The target is the major sperm protein of Meloidogyne.

Target sequence: MRGRAGVQRQRSPSPLRSGFEIVEQVRASPKRLVFNAKGGYDAFILSNDSTGVKYGFKIMSTDNDFFKFTPIIGFLSASSAVKIHVLRERGPQASGDRCEILFKRVDRNMNDPVAVFAGKPVPDCILQVELVTR

Starting minibinder sequence: SEEKFEKFYDRGMKLIDAINKALAKQDAAKVSKLKKEAKKYAKDAKKEFKDEDPDDVEEVNKNRKFLEALIQ

In silico complex, binder last:
Amino acid sequence: MRGRAGVQRQRSPSPLRSGFEIVEQVRASPKRLVFNAKGGYDAFILSNDSTGVKYGFKIMSTDNDFFKFTPIIGFLSASSAVKIHVLRERGPQASGDRCEILFKRVDRNMNDPVAVFAGKPVPDCILQVELVTR
Amino acid sequence: SEEKFEKFYDRGMKLIDAINKALAKQDAAKVSKLKKEAKKYAKDAKKEFKDEDPDDVEEVNKNRKFLEALIQ
Repeated sequence: MRGRAGVQRQRSPSPLRSGFEIVEQVRASPKRLVFNAKGGYDAFILSNDSTGVKYGFKIMSTDNDFFKFTPIIGFLSASSAVKIHVLRERGPQASGDRCEILFKRVDRNMNDPVAVFAGKPVPDCILQVELVTR
Repeated sequence: SEEKFEKFYDRGMKLIDAINKALAKQDAAKVSKLKKEAKKYAKDAKKEFKDEDPDDVEEVNKNRKFLEALIQ
């Protein structure tokens, strides 16, 4: 449910969630991966805590010359999790690298994740994972 | 062994790309086939470079470990 809640984007919450944000039940964990400039591998988990909502997901990075993700696009069924494997190729240090995971609610019988993101729809949720190079 | 190192590096990178493309197409049969190829690749790479200094074959070992994680 992205509707009017999307226009009241939370900026910086006080101790309680003081914003009026609709929270989709998807999570990414951990929210930070650390790599060597010589490259390496790591992973994060996308989790869907809902009992009845299916999502398509697509991973975008701010600078993807050095980062590869597998799977980079797919589905995240209700009450399920998907491991995203991340490979950093060797390359110079870059600051501010992160990936964004775009989520879009889909019908249970949707079976083409590429079609979900064709036409660049407005996603229902975006999560971020930092990709730190030390 | 430089020629073999480069062939194994390229083979690993091609497998990673192929798996990702097959996943995007939801081609489950091809994903299964490619995972079997990745398993063979990991075994072959371990055998080929077992006596090498890990720092000398690091890029092949990174591809191998990445593919091993994908086939878990």

All structures and effects on binding described here are computational predictions, not laboratory measurements.

## Design 1: Glu59Lys

Glu59Lys reverses a charge in the binder's third helix. The starting design has no reliable placement on the target, so Glu59 has no assignable partners. Predicted affinity is essentially unchanged. The placement stays uncertain, and the starting design remains the running best.

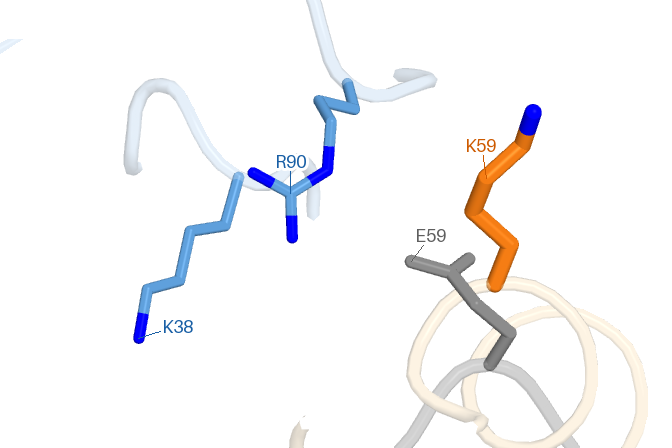
Glu59Lys is shown with the old side chain in gray, the new one in orange, and target Lys38 and Arg90 in blue. These views use one predicted model apiece and draw its polar contacts as dashes; the description keeps to bonds found in a majority of the models.

## Design 2: Glu58Asp + Glu59Met + Asn63Ile

Glu58Asp + Glu59Met + Asn63Ile shortens one acid and makes two polar positions hydrophobic in the third helix, where no contacts are yet defined. The result is a far better predicted binder and becomes the running best, carrying all three mutations forward.

The binder now takes a definite position. Met59 rests against target Gly39, Ile63 grazes target Leu87, and Asp58 has no lasting partner. Nonpolar side chains may be easier to bury against glycine and leucine, although no single mutation can be credited.

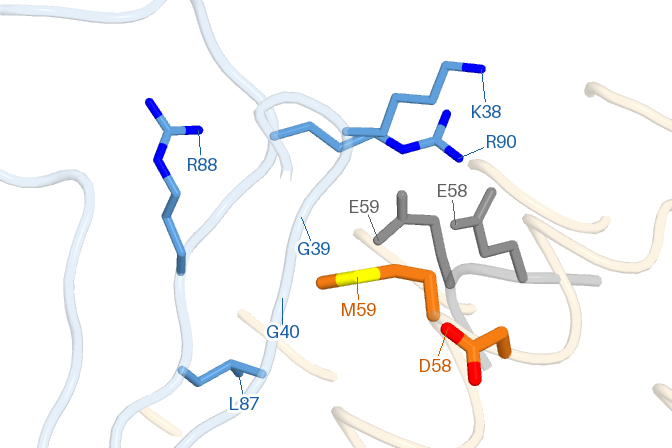
Glu59Met and Glu58Asp appear with target Lys38, Gly39, Gly40, Leu87, Arg88 and Arg90.

## Design 3: Phe66Val

Phe66Val replaces a third-helix ring that lies across target Lys68, Phe69, Thr70, His85, Val86 and Leu87. The modelled interaction gets much weaker. Of that patch, valine reaches only Thr70 and His85, and contacts shift elsewhere, with binder Tyr9 leaving target Arg90. A small branched side chain probably cannot cover the strand surface that a flat ring spans.

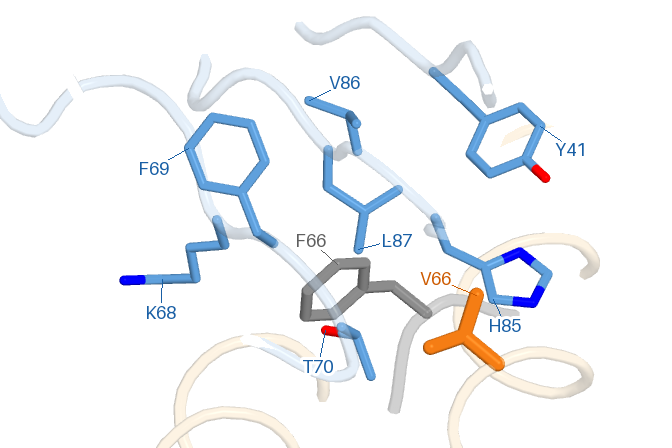
Phe66Val is drawn against target Tyr41, Lys68 to Thr70, and His85 to Leu87.

## Design 4: Arg11Lys

Arg11Lys alters a first-helix residue with no persistent target contact. By the score, the design is about level with the running best, which stays. Lysine also finds no partner, so keeping the charge at a site outside the interface apparently disturbs little.

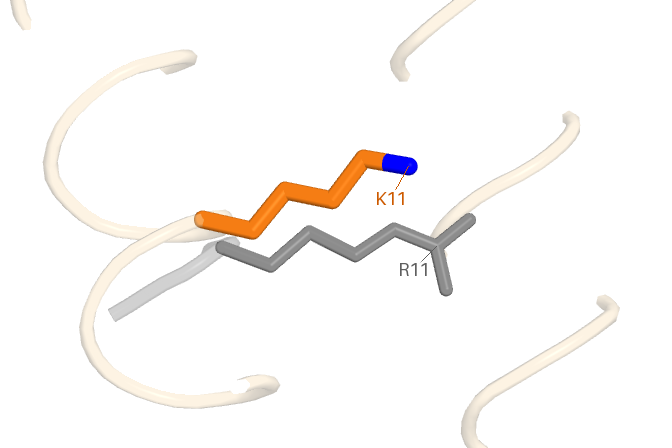
Arg11Lys is shown with no target residue near enough to draw.

## Design 5: Phe5Tyr + Asp17Met + Ala24Val

Phe5Tyr + Asp17Met + Ala24Val changes the first helix, where Phe5 leans on target Arg90, Asp17 forms a salt bridge with target Lys68, and Ala24 brushes target Val114. Predicted affinity is much lower. Tyr5 has no stable contact, Met17 only skims the lysine, and Val24 stays as marginal as alanine. Losing the charge pair plausibly contributes, but the effects are not separated here.

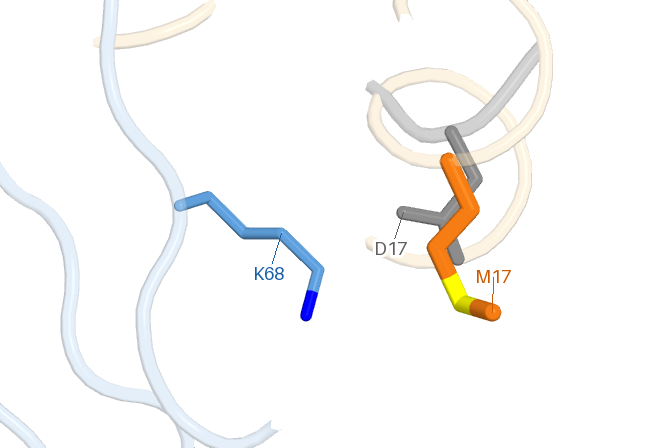
Asp17Met is shown beside target Lys68.

## Design 6: Met13Glu + Lys62Trp + Ala69Thr

Met13Glu + Lys62Trp + Ala69Thr involves two helices. In the first, Met13 contacts target Lys68, Leu87 and Glu89; in the third, Lys62 meets target Gly40 and Tyr41, and Ala69 meets target His85. The design underperforms badly in silico.

Trp62 and Thr69 keep the old partners, and Trp62 adds a hydrogen bond to the backbone of target Gly39. Glu13 loses target Leu87 and brings negative charge close to target Glu89. Repulsion is one likely cost, though the bulkier side chains may also matter.

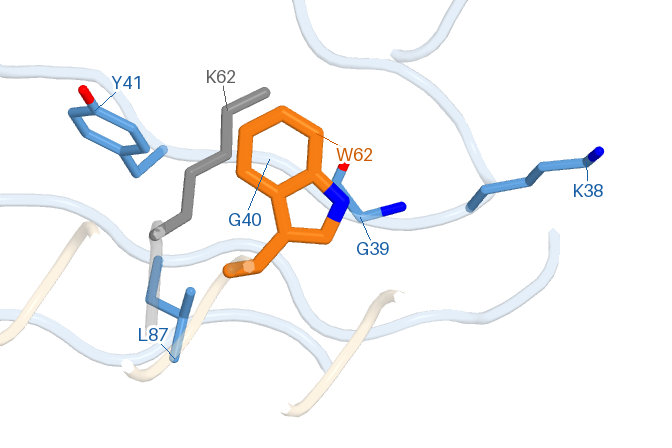
Lys62Trp appears with target Lys38 to Tyr41 and Leu87.

## Design 7: Lys62Arg

Lys62Arg preserves the positive charge of the residue lying against target Gly40 and Tyr41. This design is far inferior by the score. Arginine retains both partners, while the binder's loop residue Gln26 loses target Asp112 and Val114. The broader guanidinium group may shift how the binder sits, but the local contacts do not explain so large an effect.

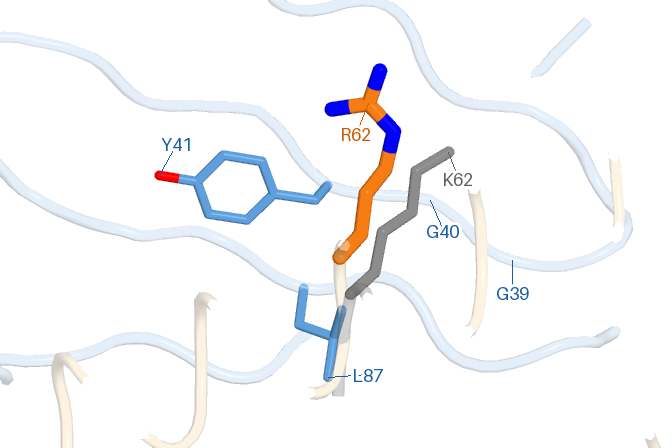
Lys62Arg is drawn with target Gly39, Gly40, Tyr41 and Leu87.

## Design 8: Asp55Leu

Asp55Leu removes a third-helix acid that pairs with target Lys38. The modelled interaction holds about steady, and the mutation is not kept. Leucine makes no lasting contact. Binder Phe5 and Tyr9 leave target Arg90, while hydrogen bonds form from binder Tyr9 to target Glu89 and from binder Asn20 to target Phe69 and Thr70. The salt bridge may be worth little, or these bonds may offset its loss.

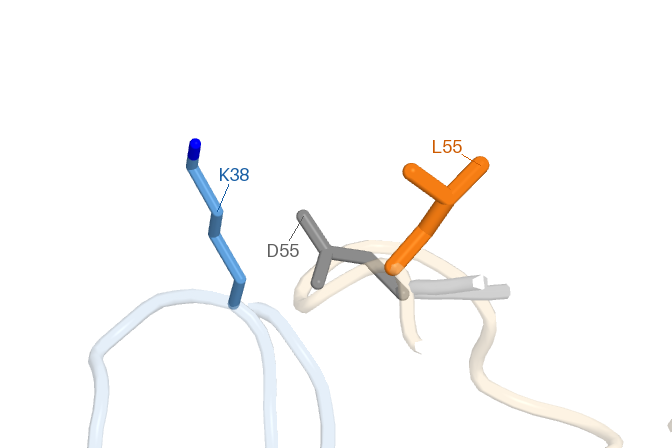
Asp55Leu is shown near target Lys38.

## Design 9: Leu70Tyr

Leu70Tyr enlarges a residue near the end of the third helix that rests on target Thr70. A much poorer predicted binder results. Tyrosine touches the same threonine, so the contacts offer no explanation; its long, rigid ring may fit the space less well.

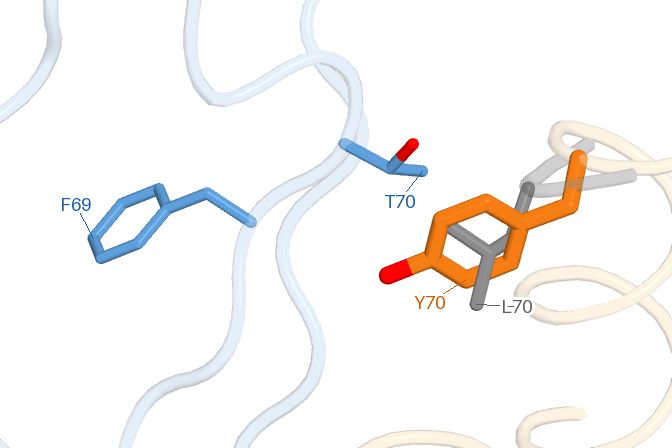
Leu70Tyr appears with target Phe69 and Thr70.

## Design 10: Ile16Val + Asp17Ala + Asp55Glu

Ile16Val + Asp17Ala + Asp55Glu alters the partners of two lysines. In the first helix, Ile16 lies along target Lys68 and Asp17 pairs with its charge, while Asp55 in the third pairs with target Lys38. Predicted affinity is lower. Val16 and Glu55 preserve their contacts, but Ala17 has none, making the lost salt bridge a reasonable suspect. Binder Phe5 and Gln26 also lose contacts, although binder Glu6 gains a salt bridge to target Arg90.

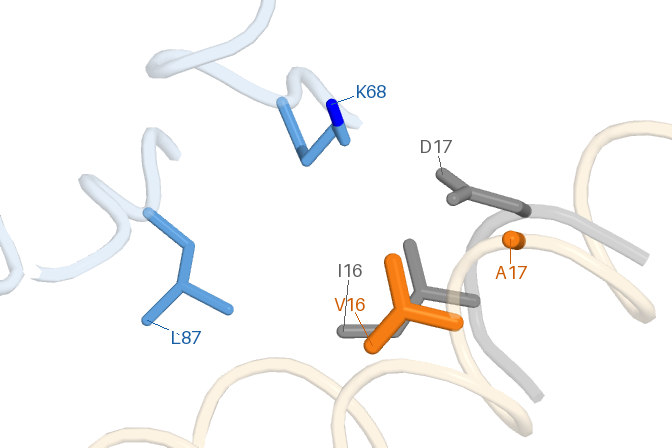
Ile16Val and Asp17Ala are drawn with target Lys68 and Leu87.

## Design 11: Ile16Tyr

Ile16Tyr puts an aromatic ring where isoleucine meets target Lys68. The modelled interaction becomes far weaker. Tyrosine keeps that contact and adds a hydrogen bond to the backbone of target Phe69, but binder Asp17 loses its salt bridge and binder Gln26 leaves target Asp112 and Val114. Accommodating the ring seems to cost more than the new bond returns.

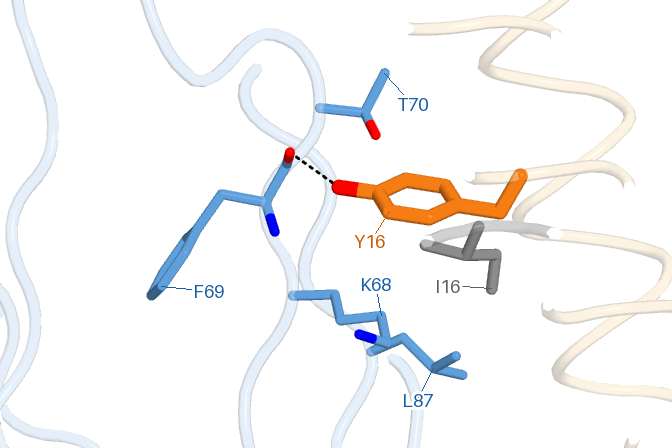
Ile16Tyr is shown with target Lys68, Phe69, Thr70 and Leu87.

## Design 12: Phe5Tyr

Phe5Tyr, now alone, adds a hydroxyl to the ring that leans on target Arg90. In silico it performs much like the running best and is not adopted. The arginine contact lapses, while binder Phe66 gains target Tyr41. This suggests that the loss in design 5 arises from Asp17Met, Ala24Val or the combination of mutations.

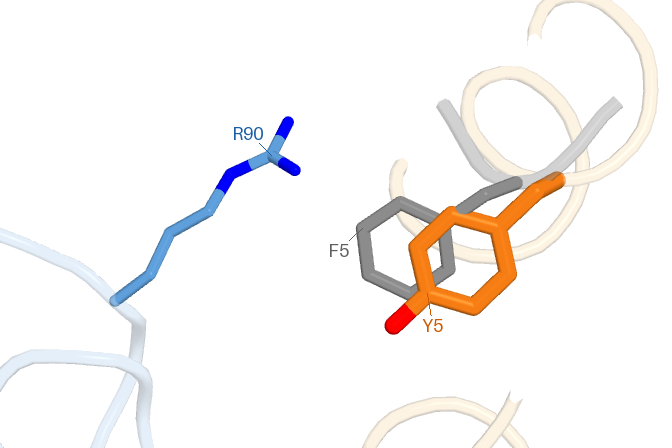
Phe5Tyr appears beside target Arg90.

## Design 13: Asp17Ile

Asp17Ile changes only the acid that pairs with target Lys68. The design is a poorer predicted binder. Isoleucine makes just glancing contact with the lysine and other contacts hold, which supports a useful role for the salt bridge in the running best.

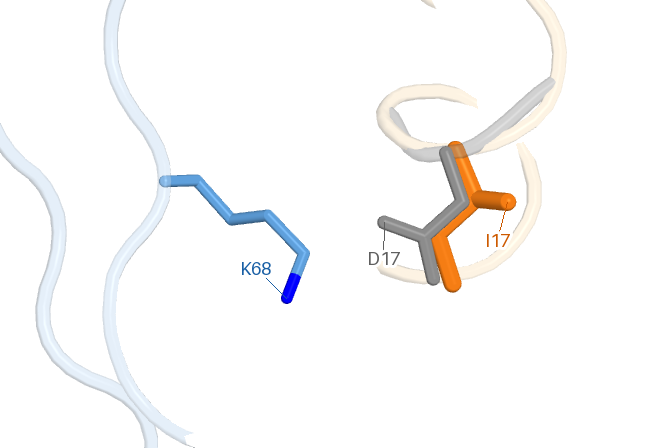
Asp17Ile is drawn next to target Lys68.

## Design 14: Gln26Arg + Asp55Ser + Phe66Trp

Gln26Arg + Asp55Ser + Phe66Trp affects separate sites. Gln26 hydrogen-bonds to target Asp112 and touches target Val114, Asp55 pairs with target Lys38, and Phe66 covers the strands around target Thr70 and His85. By the score, the result is greatly inferior. The binder can no longer be placed reliably. Tryptophan may be too large for the phenylalanine site, but its share is unknown.

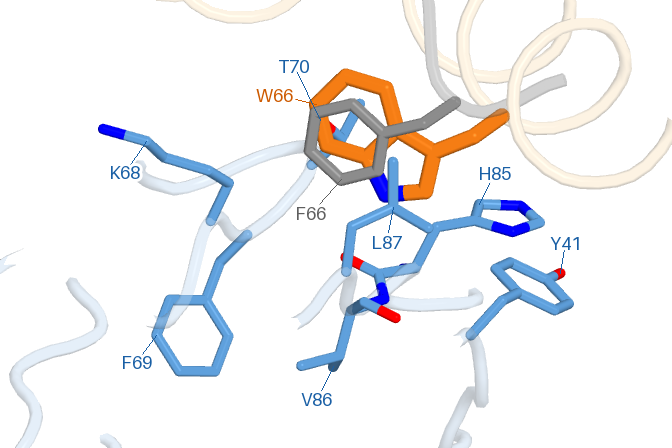
Phe66Trp is shown with target Tyr41, Lys68 to Thr70, and His85 to Leu87.

## Design 15: Tyr9Asp + Met13Glu + Leu70Asn

Tyr9Asp + Met13Glu + Leu70Asn makes the binding face more polar. Tyr9, in the first helix, lies against target Arg90 and hydrogen-bonds to its backbone; Met13 touches target Lys68, Leu87 and Glu89; Leu70 touches target Thr70. Predicted affinity is far lower.

Asp9 has no steady partner, Asn70 contacts target Thr70 and His85, and Glu13 again sits near target Glu89. The parallel with design 6 suggests charge repulsion, perhaps compounded by lost hydrophobic surface, though neither design isolates Met13Glu.

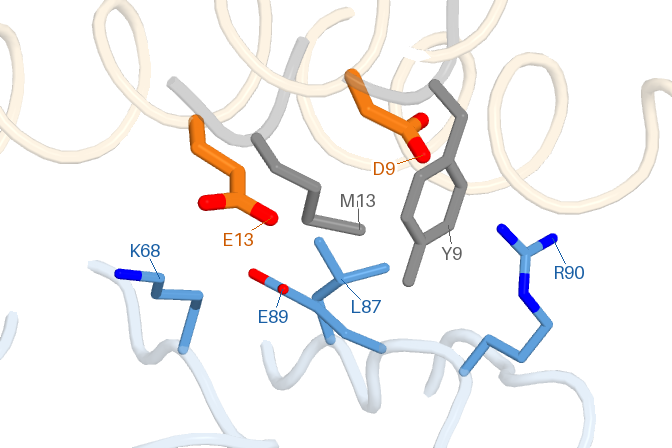
Met13Glu and Tyr9Asp appear with target Lys68, Leu87, Glu89 and Arg90.

## Design 16: Gln26Leu

Gln26Leu replaces the loop residue that hydrogen-bonds to target Asp112 and rests on target Val114. It underperforms the running best in silico. Leucine's side chain cannot donate a hydrogen bond and only brushes the valine, so it probably gives up a polar contact without gaining useful packing.

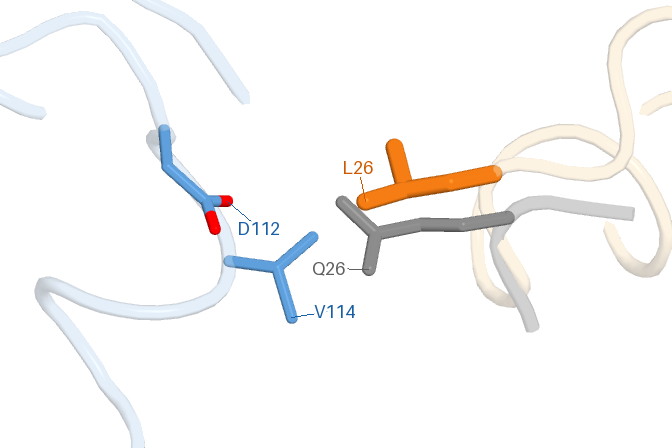
Gln26Leu is drawn with target Asp112 and Val114.

## Design 17: Met13Lys + Asp55Trp + Phe66Leu

Met13Lys + Asp55Trp + Phe66Leu replaces the methionine and phenylalanine that share target Lys68 and Leu87, along with the acid paired to target Lys38. The modelled interaction gets much weaker. No dependable binding geometry remains. Disruption of the shared hydrophobic patch would agree with design 3, but any of the mutations could contribute.

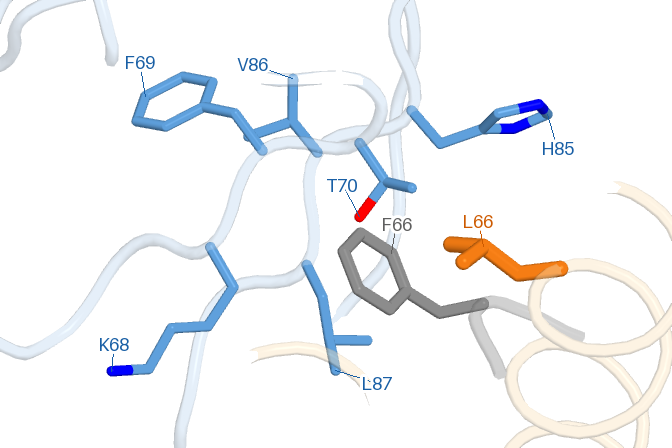
Phe66Leu is shown against target Lys68 to Thr70 and His85 to Leu87.

## Design 18: Tyr9His

Tyr9His installs a smaller ring where tyrosine touches target Arg90 and bonds to its backbone. Predicted affinity is higher, and the mutation is carried into a new running best.

His9 hydrogen-bonds to target Glu89, whose carboxylate suits an imidazole donor. Binder Asn20 gains hydrogen bonds to target Thr70 and the backbone of target Phe69. Meanwhile, binder Ile16 and Asp17 lose their hold on target Lys68, and binder Gln26 loses its bond to target Asp112. Histidine seems to favor a different seating of the first helix. Similar bonds arise in design 8 without a net gain, so they may be only part of the reason.

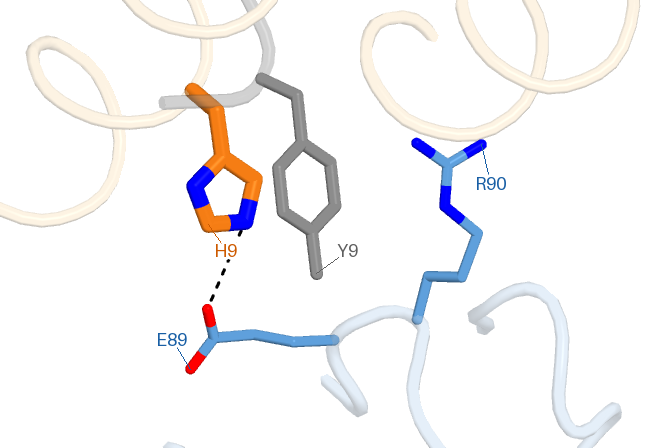
Tyr9His appears with target Glu89 and Arg90.

## Design 19: Ile19Val + Asn20Val + Ala69Glu

Ile19Val + Asn20Val + Ala69Glu alters the first and third helices. Ile19 grazes target Thr70 and Ala69 grazes target His85, while Asn20 hydrogen-bonds to target Thr70 and the backbones of target Phe69 and Ile72. The design is a far poorer predicted binder than the running best. Its position on the target becomes uncertain. Valine cannot reproduce the amide's hydrogen bonds, a likely cause that cannot be separated from the other mutations.

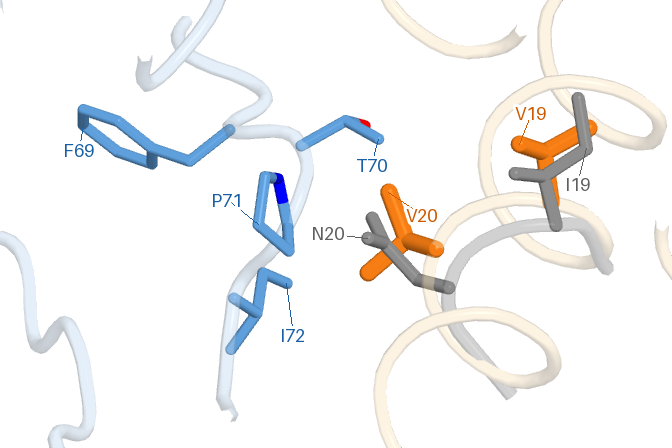
Asn20Val and Ile19Val are laid onto the earlier design's pose, beside target Phe69, Thr70, Pro71 and Ile72.

## What the target wants

The overall best is design 18, which carries Tyr9His + Glu58Asp + Glu59Met + Asn63Ile. It is a far better predicted binder than the starting design and has a confidently modelled interface.

Final sequence: SEEKFEKFHDRGMKLIDAINKALAKQDAAKVSKLKKEAKKYAKDAKKEFKDEDPDDVDMVNKIRKFLEALIQ

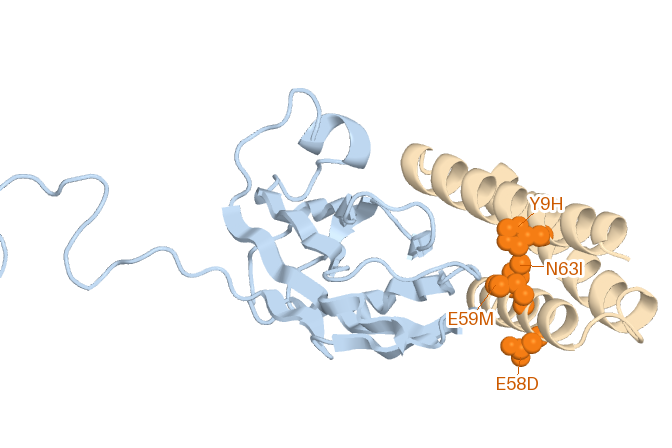
The final complex shows the target in pale blue, the binder in pale orange, and side chains that differ from the start as orange spheres.

The predictions favor a closely fitted, largely hydrophobic face on the third helix. Binder Phe66 covers target Tyr41, His85, Val86 and Leu87, flanked by Leu70 on target Thr70 and His85 and by Lys62 on target Gly40 and Tyr41. Binder Met59, introduced together with Asp58 and Ile63, reaches target Gly39, Glu89 and Arg90. Nearby, binder Asp55 and Asp56 pair with target Lys38 and Arg90 respectively, although Asp55 appears replaceable.

On the first helix, they favor histidine at position 9 to bond with target Glu89, uncharged methionine at 13 against target Lys68 and Glu89, and asparagine at 20 to bond with the target's backbone and Thr70. Binder Asp17 and Gln26 are preferred to the hydrophobic replacements tried, though their polar contacts lapse once His9 is present.

The predictions disfavor shrinking binder Phe66 to valine, placing tyrosine at 16 or 70, and even exchanging Lys62 for arginine. Less directly, combined mutations argue against a charge at 13, valine at 20, and leucine or tryptophan at 66. In these models, a side chain that fits the whole binding face tends to count for more than an extra local contact.